# Designing a nanobody against a Rieske protein

How can a binder grip a surface where greasy side chains and strand backbone lie among charges of both signs? It must cover the nonpolar parts without leaving polar groups short of partners. The target posing this problem is a Rieske (2Fe-2S) protein from Desulfuromonadia, possibly just one domain of it. All structures and outcomes here are computed predictions, untested by experiment.

Target sequence: MEKHPQTRRTFITTLAMLLASGGVLVRYLLPRTSRERRVLVRADITDIPVNGALVFKTERVALMRTENRFSALSLVCTHLGCTVNVTENSLACPCHGSIFDRQGAVIKGPAGRALSRLEWTEQDGIITVYRS

Starting nanobody: QVQLQESGGGLVQPGGSLRLSCAASGSISSINRMGWYRQTPGNQRELVATITTGGITNYADSLKGRFTISRENAENTVYLQMNSLKPEDTAIYYCKYLDFRSVFVIDVYWGQGTQVTVSS

This is the structural model for those sequences.
């Protein structure tokens, strides 16, 4: 049985079309994984103390404010995950005595990493904080 | 820790009235602000009314005159009297509690919500 040269060309062109079709199918059929940012909390800027913090105990989030600058910190202690307490000058973990500064950097262990900073946006005087 | 217990929601006909209650318990500060927000599916929570321990009230402009917020400080309970209810008032109503721990730190607590449905 002789193998026909046109059979090889047909195989190559068919394979090329299948690959091209598969590429198009993947592009249209693979769902874009929704990157919908999950909202953790929203806050009116007027509720955030100047040079202070607005604390969401259930969501374990603090909105920190220094004059007109804002940041969002997770209150999950980086040692073992206890909820960090916000005080006037620092953030203190009650479980093992870790202390963090107002930017979330470690002042005193046993925690070895800064508190997580959360993404946030502002629109029309409302700050929205997102799950990381 | 503060716990919020909402009650008083339900089904009511248009033009009817409901009175919502929210009792705060736990470590209650002497200076706080309580209030009501509402949410329909697919929308953000919107302000309904707030009241401070000193009795200072704030209302959403569209609801003033129909809704009245009041409080009983001895029981740390806030009330929302809702009159002349309309189908567009249908929502989950959430109690919010702000604890003014100091001039530098405010804690925020939310209730679980109570459903209000205005339907004929």
């Amino acid at each position: 049985m002789e193998k026909h040269p046109q059979t090889r060309r047909t195989f190559i062109t068919t394979l090329a079309m299948l690959l091209a079709s598969g590429g198009v199918l993947v592009r249209y059929l693979l769902p874009r994984t929704s990157r919908e940012r999950r909202v953790l909390v929203r806050a009116d800027i007027t509720d955030i103390p100047v040079n202070g913090a607005l604390v969401f105990k259930t969501e374990r989030v603090a909105l920190m404010r220094t004059e007109n600058r804002f940041s969002a910190l997770s209150l999950v202690c980086t040692h073992l995950g206890c909820t960090v307490n916000v005080t006037e000058n620092s953030l203190a973990c009650p479980c093992h005595g870790s202390i963090f500064d107002r930017q979330g950097a470690v002042i005193k262990g046993p925690a070895g990493r800064a508190l997580s900073r959360l993404e946030w946006t502002e629109q029309d005087g409302i700050i929205t904080v997102y799950r990381s | 820790q503060v716990q919020l217990q909402e009650s008083g929601g339900g089904l009511v006909q248009p033009g009817g009235s409901l009175r919502l209650s929210c009792a705060a318990s736990g470590s209650i500060s002497s200076i706080n602000r309580m209030g009501w927000y509402r949410q329909t599916p697919g929308n953000q929570r919107e302000l309904v009314a707030t009241i401070t321990t000193g009795g200072i009230t704030n209302y959403a402009d569209s609801l003033k005159g129909r809704f009245t917020i009041s409080r009983e400080n001895a029981e740390n309970t806030v009330y929302l009297q809702m009159n002349s209810l309309k189908p567009e008032d249908t929502a989950i109503y959430y109690c919010k509690y702000l604890d003014f721990r100091s001039v530098f730190v405010i804690d925020v607590y939310w209730g679980q919500g109570t459903q209000v449905t205005v339907s004929s």

Numbering is sequential along each chain, not by an antibody scheme. The nanobody's CDR3 loop begins with backbone hydrogen bonds to target A53 and V55. Every replacement is in the binder, and each variant is compared with the parent, the best design so far.

## Variant 1

Problem: Binder R101 hydrogen-bonds to the target's V86 backbone and lies near its positive K57, which binder D107 touches. Evaluate R101K + D107S: is the predicted binder better, worse or equivalent?

Solution: Much worse. K101 loses the hydrogen bond but keeps the unfavorable like charge, and S107 only grazes target V55 and K57. Binder K96 also loses its salt bridge to target D47. Either replacement could be responsible.

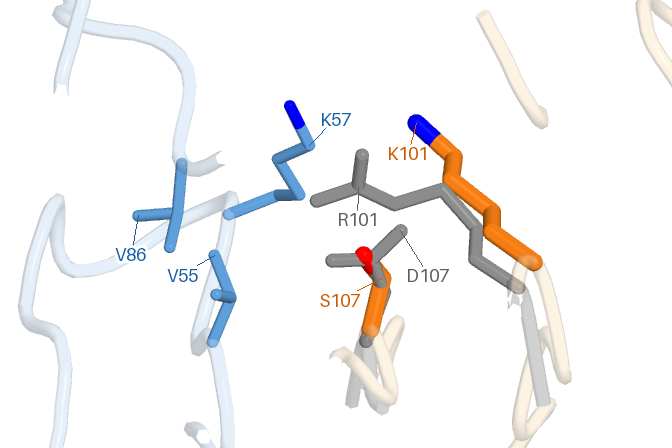
R101K + D107S near target V55, K57 and V86, with old side chains gray, new ones orange and target residues blue. Here and below, any dashes link polar atoms that lie close in one sampled model; a bond that most other predictions lack is treated as absent in the text.

## Variant 2

Problem: Binder V108 rests on target L54 and F56, and its backbone pairs with target V55. With V108T, would the binder be expected to hold more firmly?

Solution: No, less firmly. Threonine keeps these contacts, and binder D107 even gains a salt bridge to target K57. The likely cost is placing a hydroxyl against two nonpolar side chains.

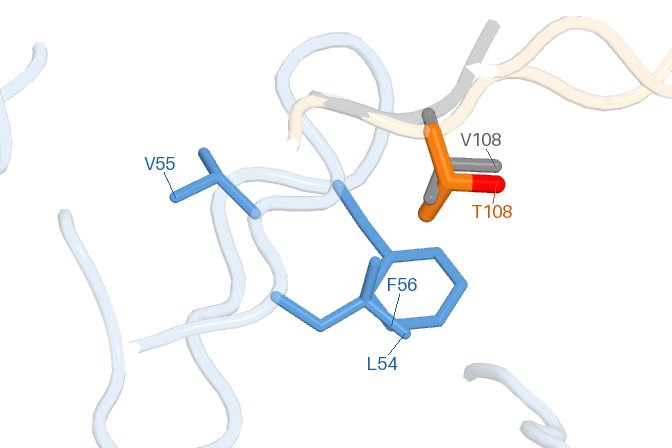
V108T beside target L54, V55 and F56.

## Variant 3

Problem: Binder F104 touches target E88 and pairs backbones with target A53, while binder V105 contacts target V86. Would F104L + V105W help or hurt the predicted interaction?

Solution: Hurt, badly. No reliable binding pose emerges. Tryptophan may be too bulky for valine's place, though the pair does not isolate it.

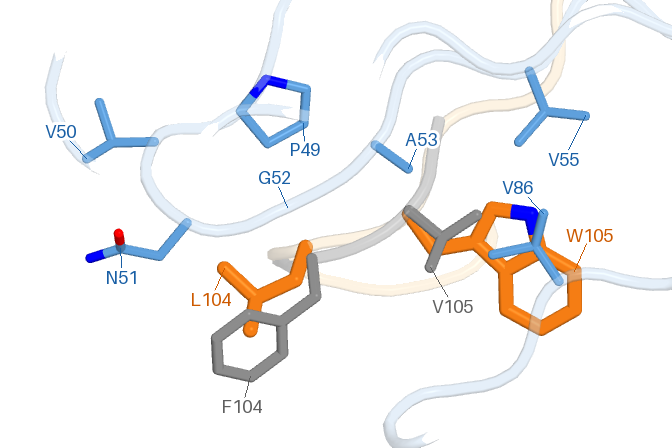
F104L + V105W with target P49 to A53, V55 and V86.

## Variant 4

Problem: Binder R33, in CDR1, forms a salt bridge with target D47, and binder D107 lies against target K57. Does R33P + D107L make the modelled binder stick better?

Solution: No, predicted binding worsens. L107 covers target V55 and K57, but P33 makes no lasting contact. Target D47 loses its bridges to both binder R33 and K96, which plausibly outweighs the added packing.

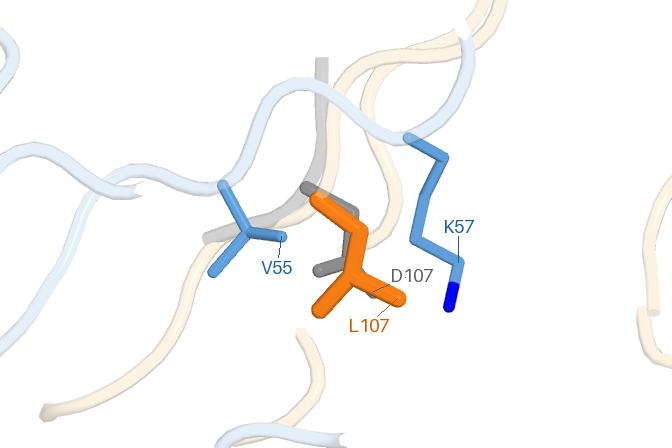
D107L beside target V55 and K57.

## Variant 5

Problem: Binder Y109 leans on target K57. Is Y109W predicted to give a better, worse or equivalent binder?

Solution: Worse. Tryptophan leans on the same lysine, so the larger ring finds no new partner. The contacts do not explain the decline.

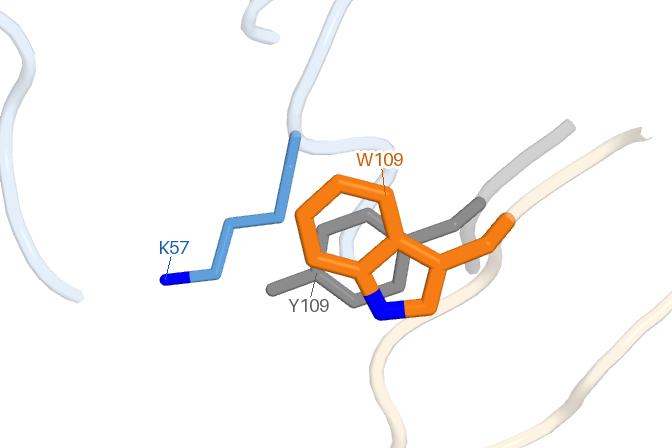
Y109W beside target K57.

## Variant 6

Problem: Binder R33 bridges to target D47, and binder F104 meets target A53 and E88. Would R33K + F104L give a firmer predicted hold?

Solution: Yes, firmer, and this becomes the parent. K33 retains the bridge, while L104 keeps phenylalanine's contacts and adds target G52. Binder L98 now touches target D47, and binder S102 hydrogen-bonds to target E88, although binder V105 leaves target V86 and binder Y109 loosens.

Leucine may fit more closely against the glycine, but credit belongs to the pair. Its acceptance here casts suspicion on W105 in variant 3.

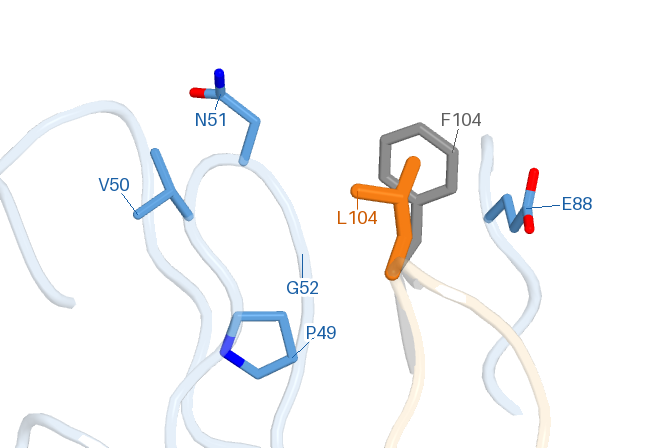
F104L among target P49 to G52 and E88.

## Variant 7

Problem: In this parent, binder D107 only brushes target V55 and K57. Would D107W help or hurt in the prediction?

Solution: Hurt. Tryptophan settles against both residues, but target D47 loses binder K33 and L98, and target R42 loses binder Q44. In this parent, accommodating the ring seems to disturb the fit elsewhere.

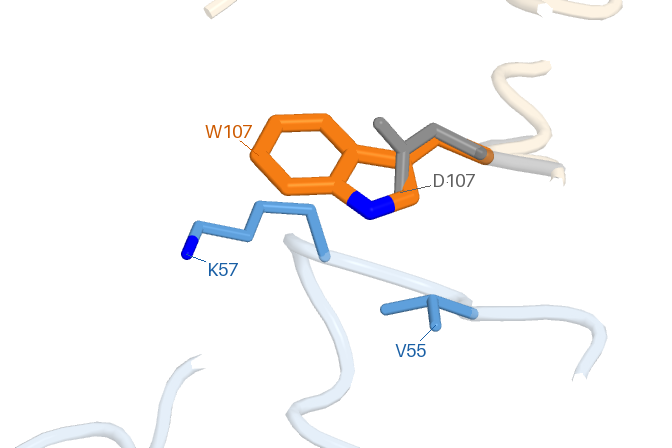
D107W beside target V55 and K57.

## Variant 8

Problem: Binder V105 now touches target E88, and binder Y109 skims target K57. Is V105I + Y109T expected to improve binding?

Solution: No, it weakens predicted binding. I105 adds target T87, but T109 has no stable contact, and binder S102 packs less against target E88. Crowding at 105 or the missing ring at 109 could be the cause.

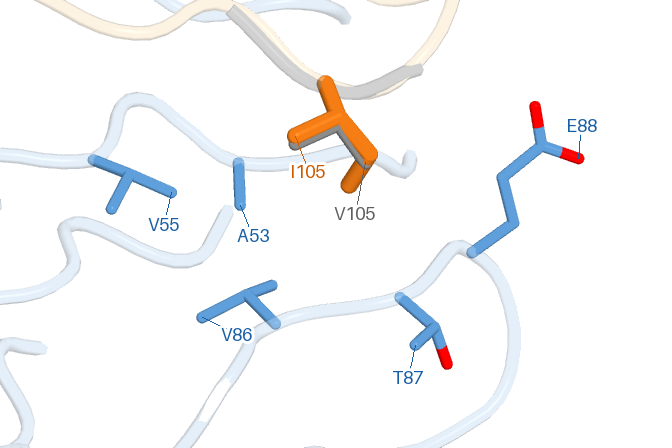
V105I near target A53, V55 and V86 to E88.

## Variant 9

Problem: Binder D107 grazes target V55 and K57, while binder V108 rests on target L54 and F56. Evaluate D107E + V108A: better, worse or equivalent in the model?

Solution: Better, so both replacements carry forward. E107 lies against target V55 and K57, and A108 keeps the backbone bond and its contact with target F56. Binder V105 regains target V86 and binder Y109 regains target K57. Binder R101 loses both its hydrogen bond and its closeness to that lysine.

Glutamate's extra reach and alanine's smaller size may together let the strand seat better.

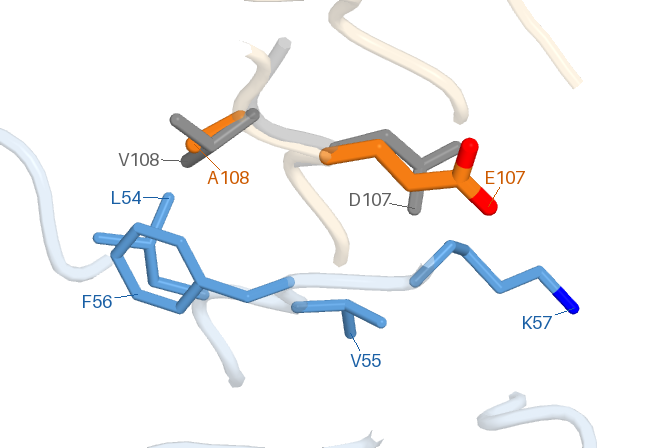
D107E + V108A along target L54 to K57.

## Variant 10

Problem: Binder V103 has only glancing contact with target P49 and E88, and binder Y109 lies on target K57. With V103L + Y109H, would the predicted grip be firmer?

Solution: No, far less firm. L103 gains nothing, H109 leaves target K57 and merely brushes target T58, and binder L104 loses target G52. The loop may be unsettled at both ends, and neither replacement can be singled out.

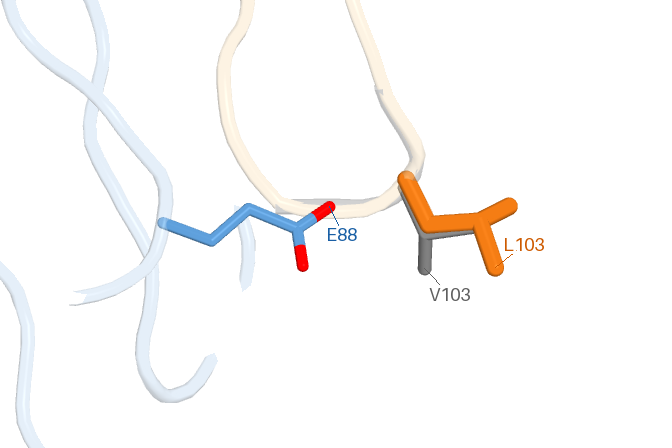
V103L near target E88.

## Variant 11

Problem: Binder L98 touches target D47. Binder I106 sits on target P49 and L54, with backbone bonds to target A53 and V55. Would L98S + I106F help or hurt the computed interaction?

Solution: Hurt. S98 loses its contact, and F106 keeps the backbone bonds and target P49 but loses target L54. Binder R45 also approaches the like-charged target R42. The aliphatic originals probably fill these spaces better.

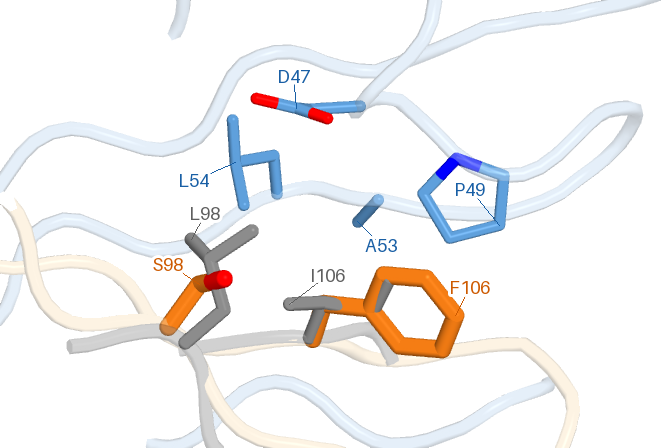
L98S + I106F near target D47, P49, A53 and L54.

## Variant 12

Problem: Binder K96 forms a salt bridge with target D47, and binder E107 covers target V55 and K57. Does K96A + E107S improve predicted binding?

Solution: No, it becomes much worse. Alanine cannot form the bridge, serine scarcely reaches target V55, and binder S102 lets go of target E88. As in variant 1, a short residue at 107 coincides with a lost K96 bridge, so their effects cannot be separated.

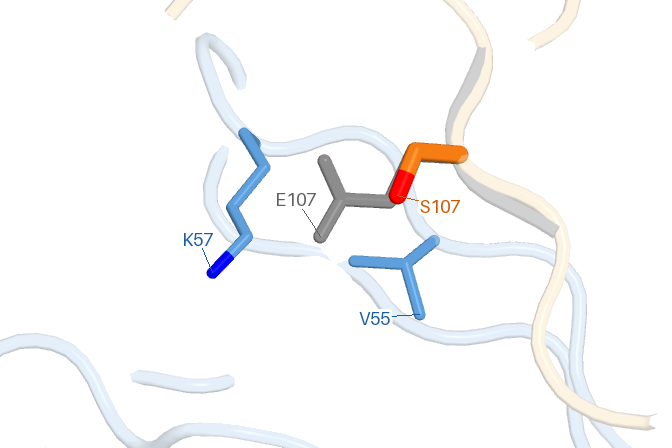
E107S beside target V55 and K57.

## Variant 13

Problem: Binder V103 skims target P49 and E88, while binder V105 nestles against target V86, T87 and E88. Is V103I + V105P predicted to be better, worse or equivalent?

Solution: Far worse, with no dependable pose. Proline restricts the backbone and lacks an amide hydrogen, so it may distort the strand between binder 104 and 106, both of which pair with the target. A contribution from I103 remains possible.

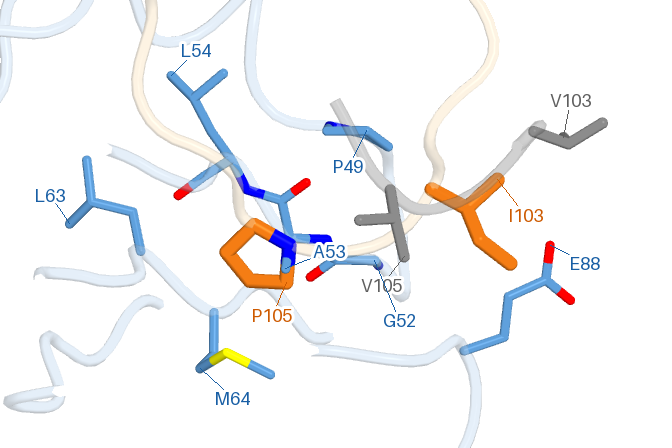
V103I + V105P laid onto the parent's pose, near target P49, G52 to L54 and E88.

## Variant 14

Problem: Binder E107 lies across target V55 and K57. Would E107W be expected to hold the target more firmly?

Solution: Yes, more firmly, making this the parent. Tryptophan covers the same two residues, probably offering more surface to the valine and the lysine's hydrocarbon chain. In the framework, binder Y37 gains a hydrogen bond to target D44, and binder Q44 gains one to target R42. Binder K33 gives up its salt bridge, and binder V105 loses target V86.

This design differs from variant 7 only in having alanine rather than valine at 108. The smaller neighbor apparently lets the binder accommodate the ring.

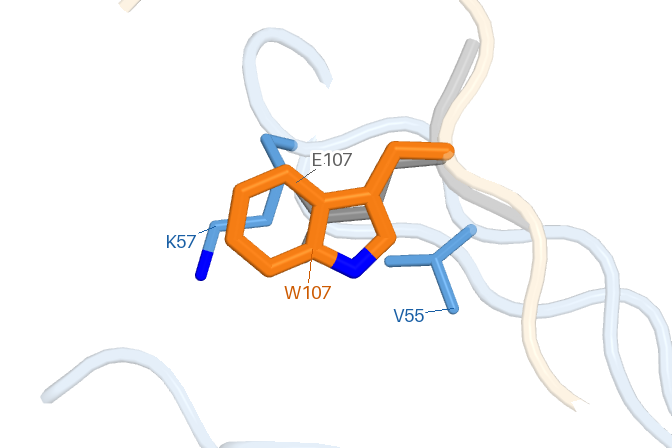
E107W beside target V55 and K57.

## Variant 15

Problem: Binder L104 contacts target G52 and E88 and pairs backbones with target A53. Binder V105 touches target T87 and E88. Would L104H + V105A help or hurt predicted binding?

Solution: Hurt, severely. H104 moves to target T87 and E88, losing the backbone bond, and A105 moves to target V86. Binder S102 and Q44 lose their hydrogen bonds to target E88 and R42, respectively. The loop appears to slip, and the return of binder K33's salt bridge does not compensate.

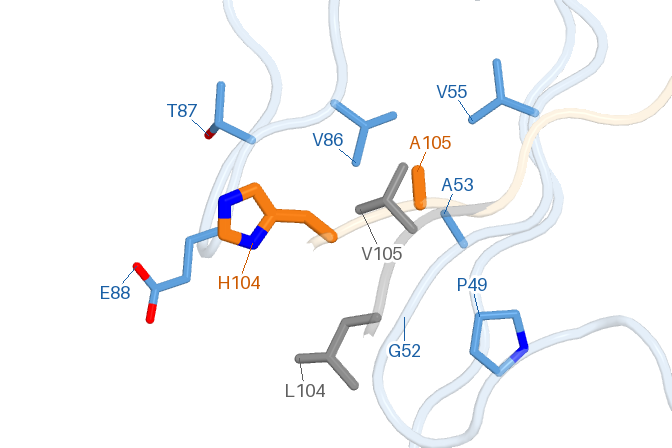
L104H + V105A near target G52, A53 and V86 to E88.

## Variant 16

Problem: Binder D99 has no lasting target contact, and binder W107 covers target V55 and K57. Does D99N + W107E make the binder stick better in the model?

Solution: No, predicted binding declines. N99 likewise finds no partner, E107 packs only against target K57, and binder Q44 loses its hydrogen bond to target R42. Undoing variant 14 is the likely cause, although N99 is not tested alone.

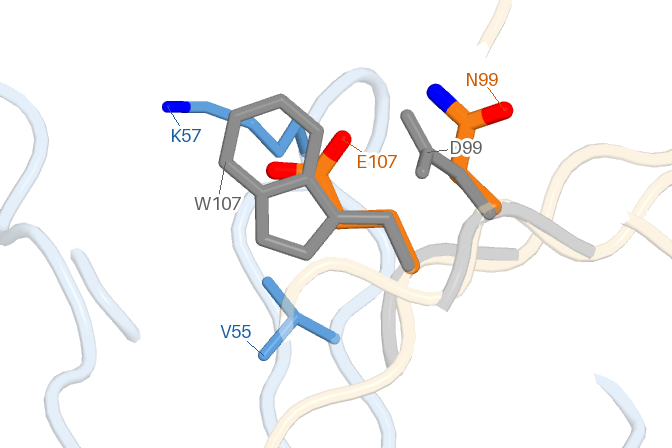
D99N + W107E, with target V55 and K57.

## Variant 17

Problem: Binder K96 and L98 both meet target D47, by a salt bridge and by packing, respectively. Evaluate K96D + L98P: better, worse or equivalent as predicted?

Solution: Much worse, and the model cannot place the binder with confidence. Aspartate would face a like charge, while proline could bend the base of CDR3. Either might suffice.

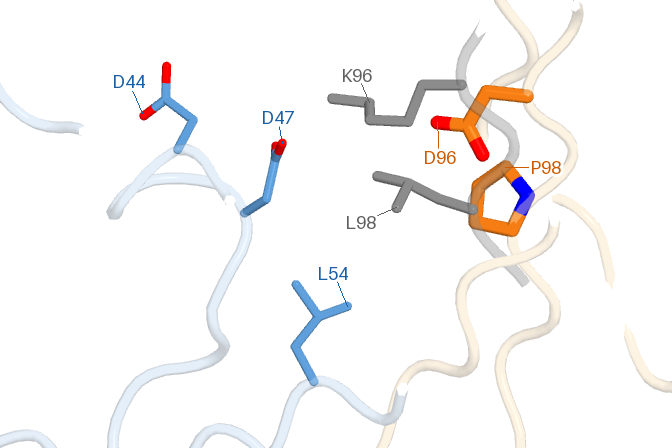
K96D + L98P near target D44, D47 and L54.

## Variant 18

Problem: Binder L98 rests against target D47, and binder W107 against target V55 and K57. With L98V + W107R, would the predicted hold be firmer?

Solution: No, far weaker, with no trustworthy pose. Arginine would bring positive charge beside target K57, and the shorter valine may fall short of target D47. Both explanations are inferences.

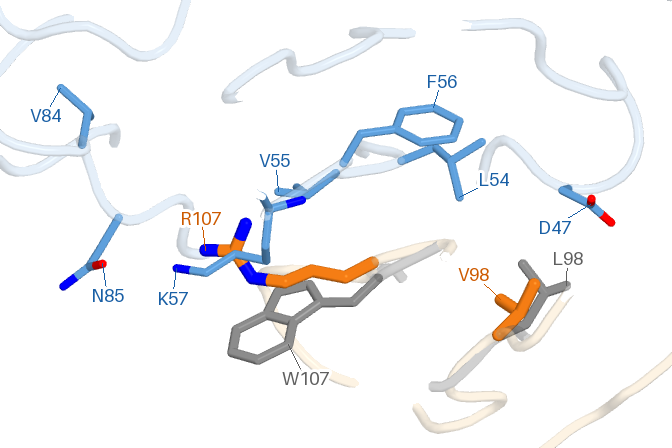
L98V + W107R laid onto the parent's pose, near target D47 and L54 to K57.

## The resulting design

Variant 14 is the best overall, carrying R33K + F104L + D107W + V108A. It is predicted to bind far better than the starting nanobody, and its interface is modelled with confidence.

Final sequence: QVQLQESGGGLVQPGGSLRLSCAASGSISSINKMGWYRQTPGNQRELVATITTGGITNYADSLKGRFTISRENAENTVYLQMNSLKPEDTAIYYCKYLDFRSVLVIWAYWGQGTQVTVSS

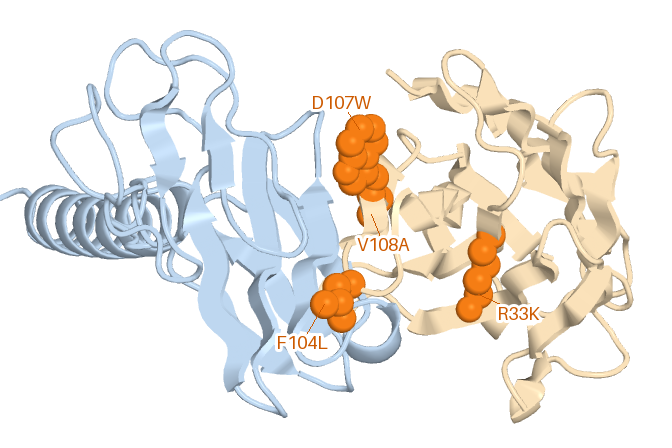
The final complex, with the target pale blue, the binder pale orange and side chains that differ from the start as orange spheres.

## What this target wants

The predictions favor a CDR3 strand whose positions 104, 106 and 108 pair backbones with target A53 and V55. Nonpolar side chains suit it: leucine at 104 against target G52, valine at 105 near target T87 and E88, and isoleucine at 106 on target P49 and L54. Tryptophan at 107 is favored over target V55 and K57 when position 108, facing target L54 and F56, is alanine. Tyrosine remains the preferred residue at 109, beside target K57.

Around the strand, binder K96 and L98 engage target D47, and binder S102 hydrogen-bonds to target E88. The salt bridge from binder 33 appears dispensable. Framework residues Y37, Q44 and W110 add hydrogen bonds around target R42 and D44.

The predictions disfavor a hydroxyl at 108 and a larger ring at 109. On weaker evidence from paired replacements, they also argue against losing the positive charge at 96, shortening 98, placing serine or arginine at 107, adding bulk at 105 or 106, and putting histidine at 104 or proline within CDR3.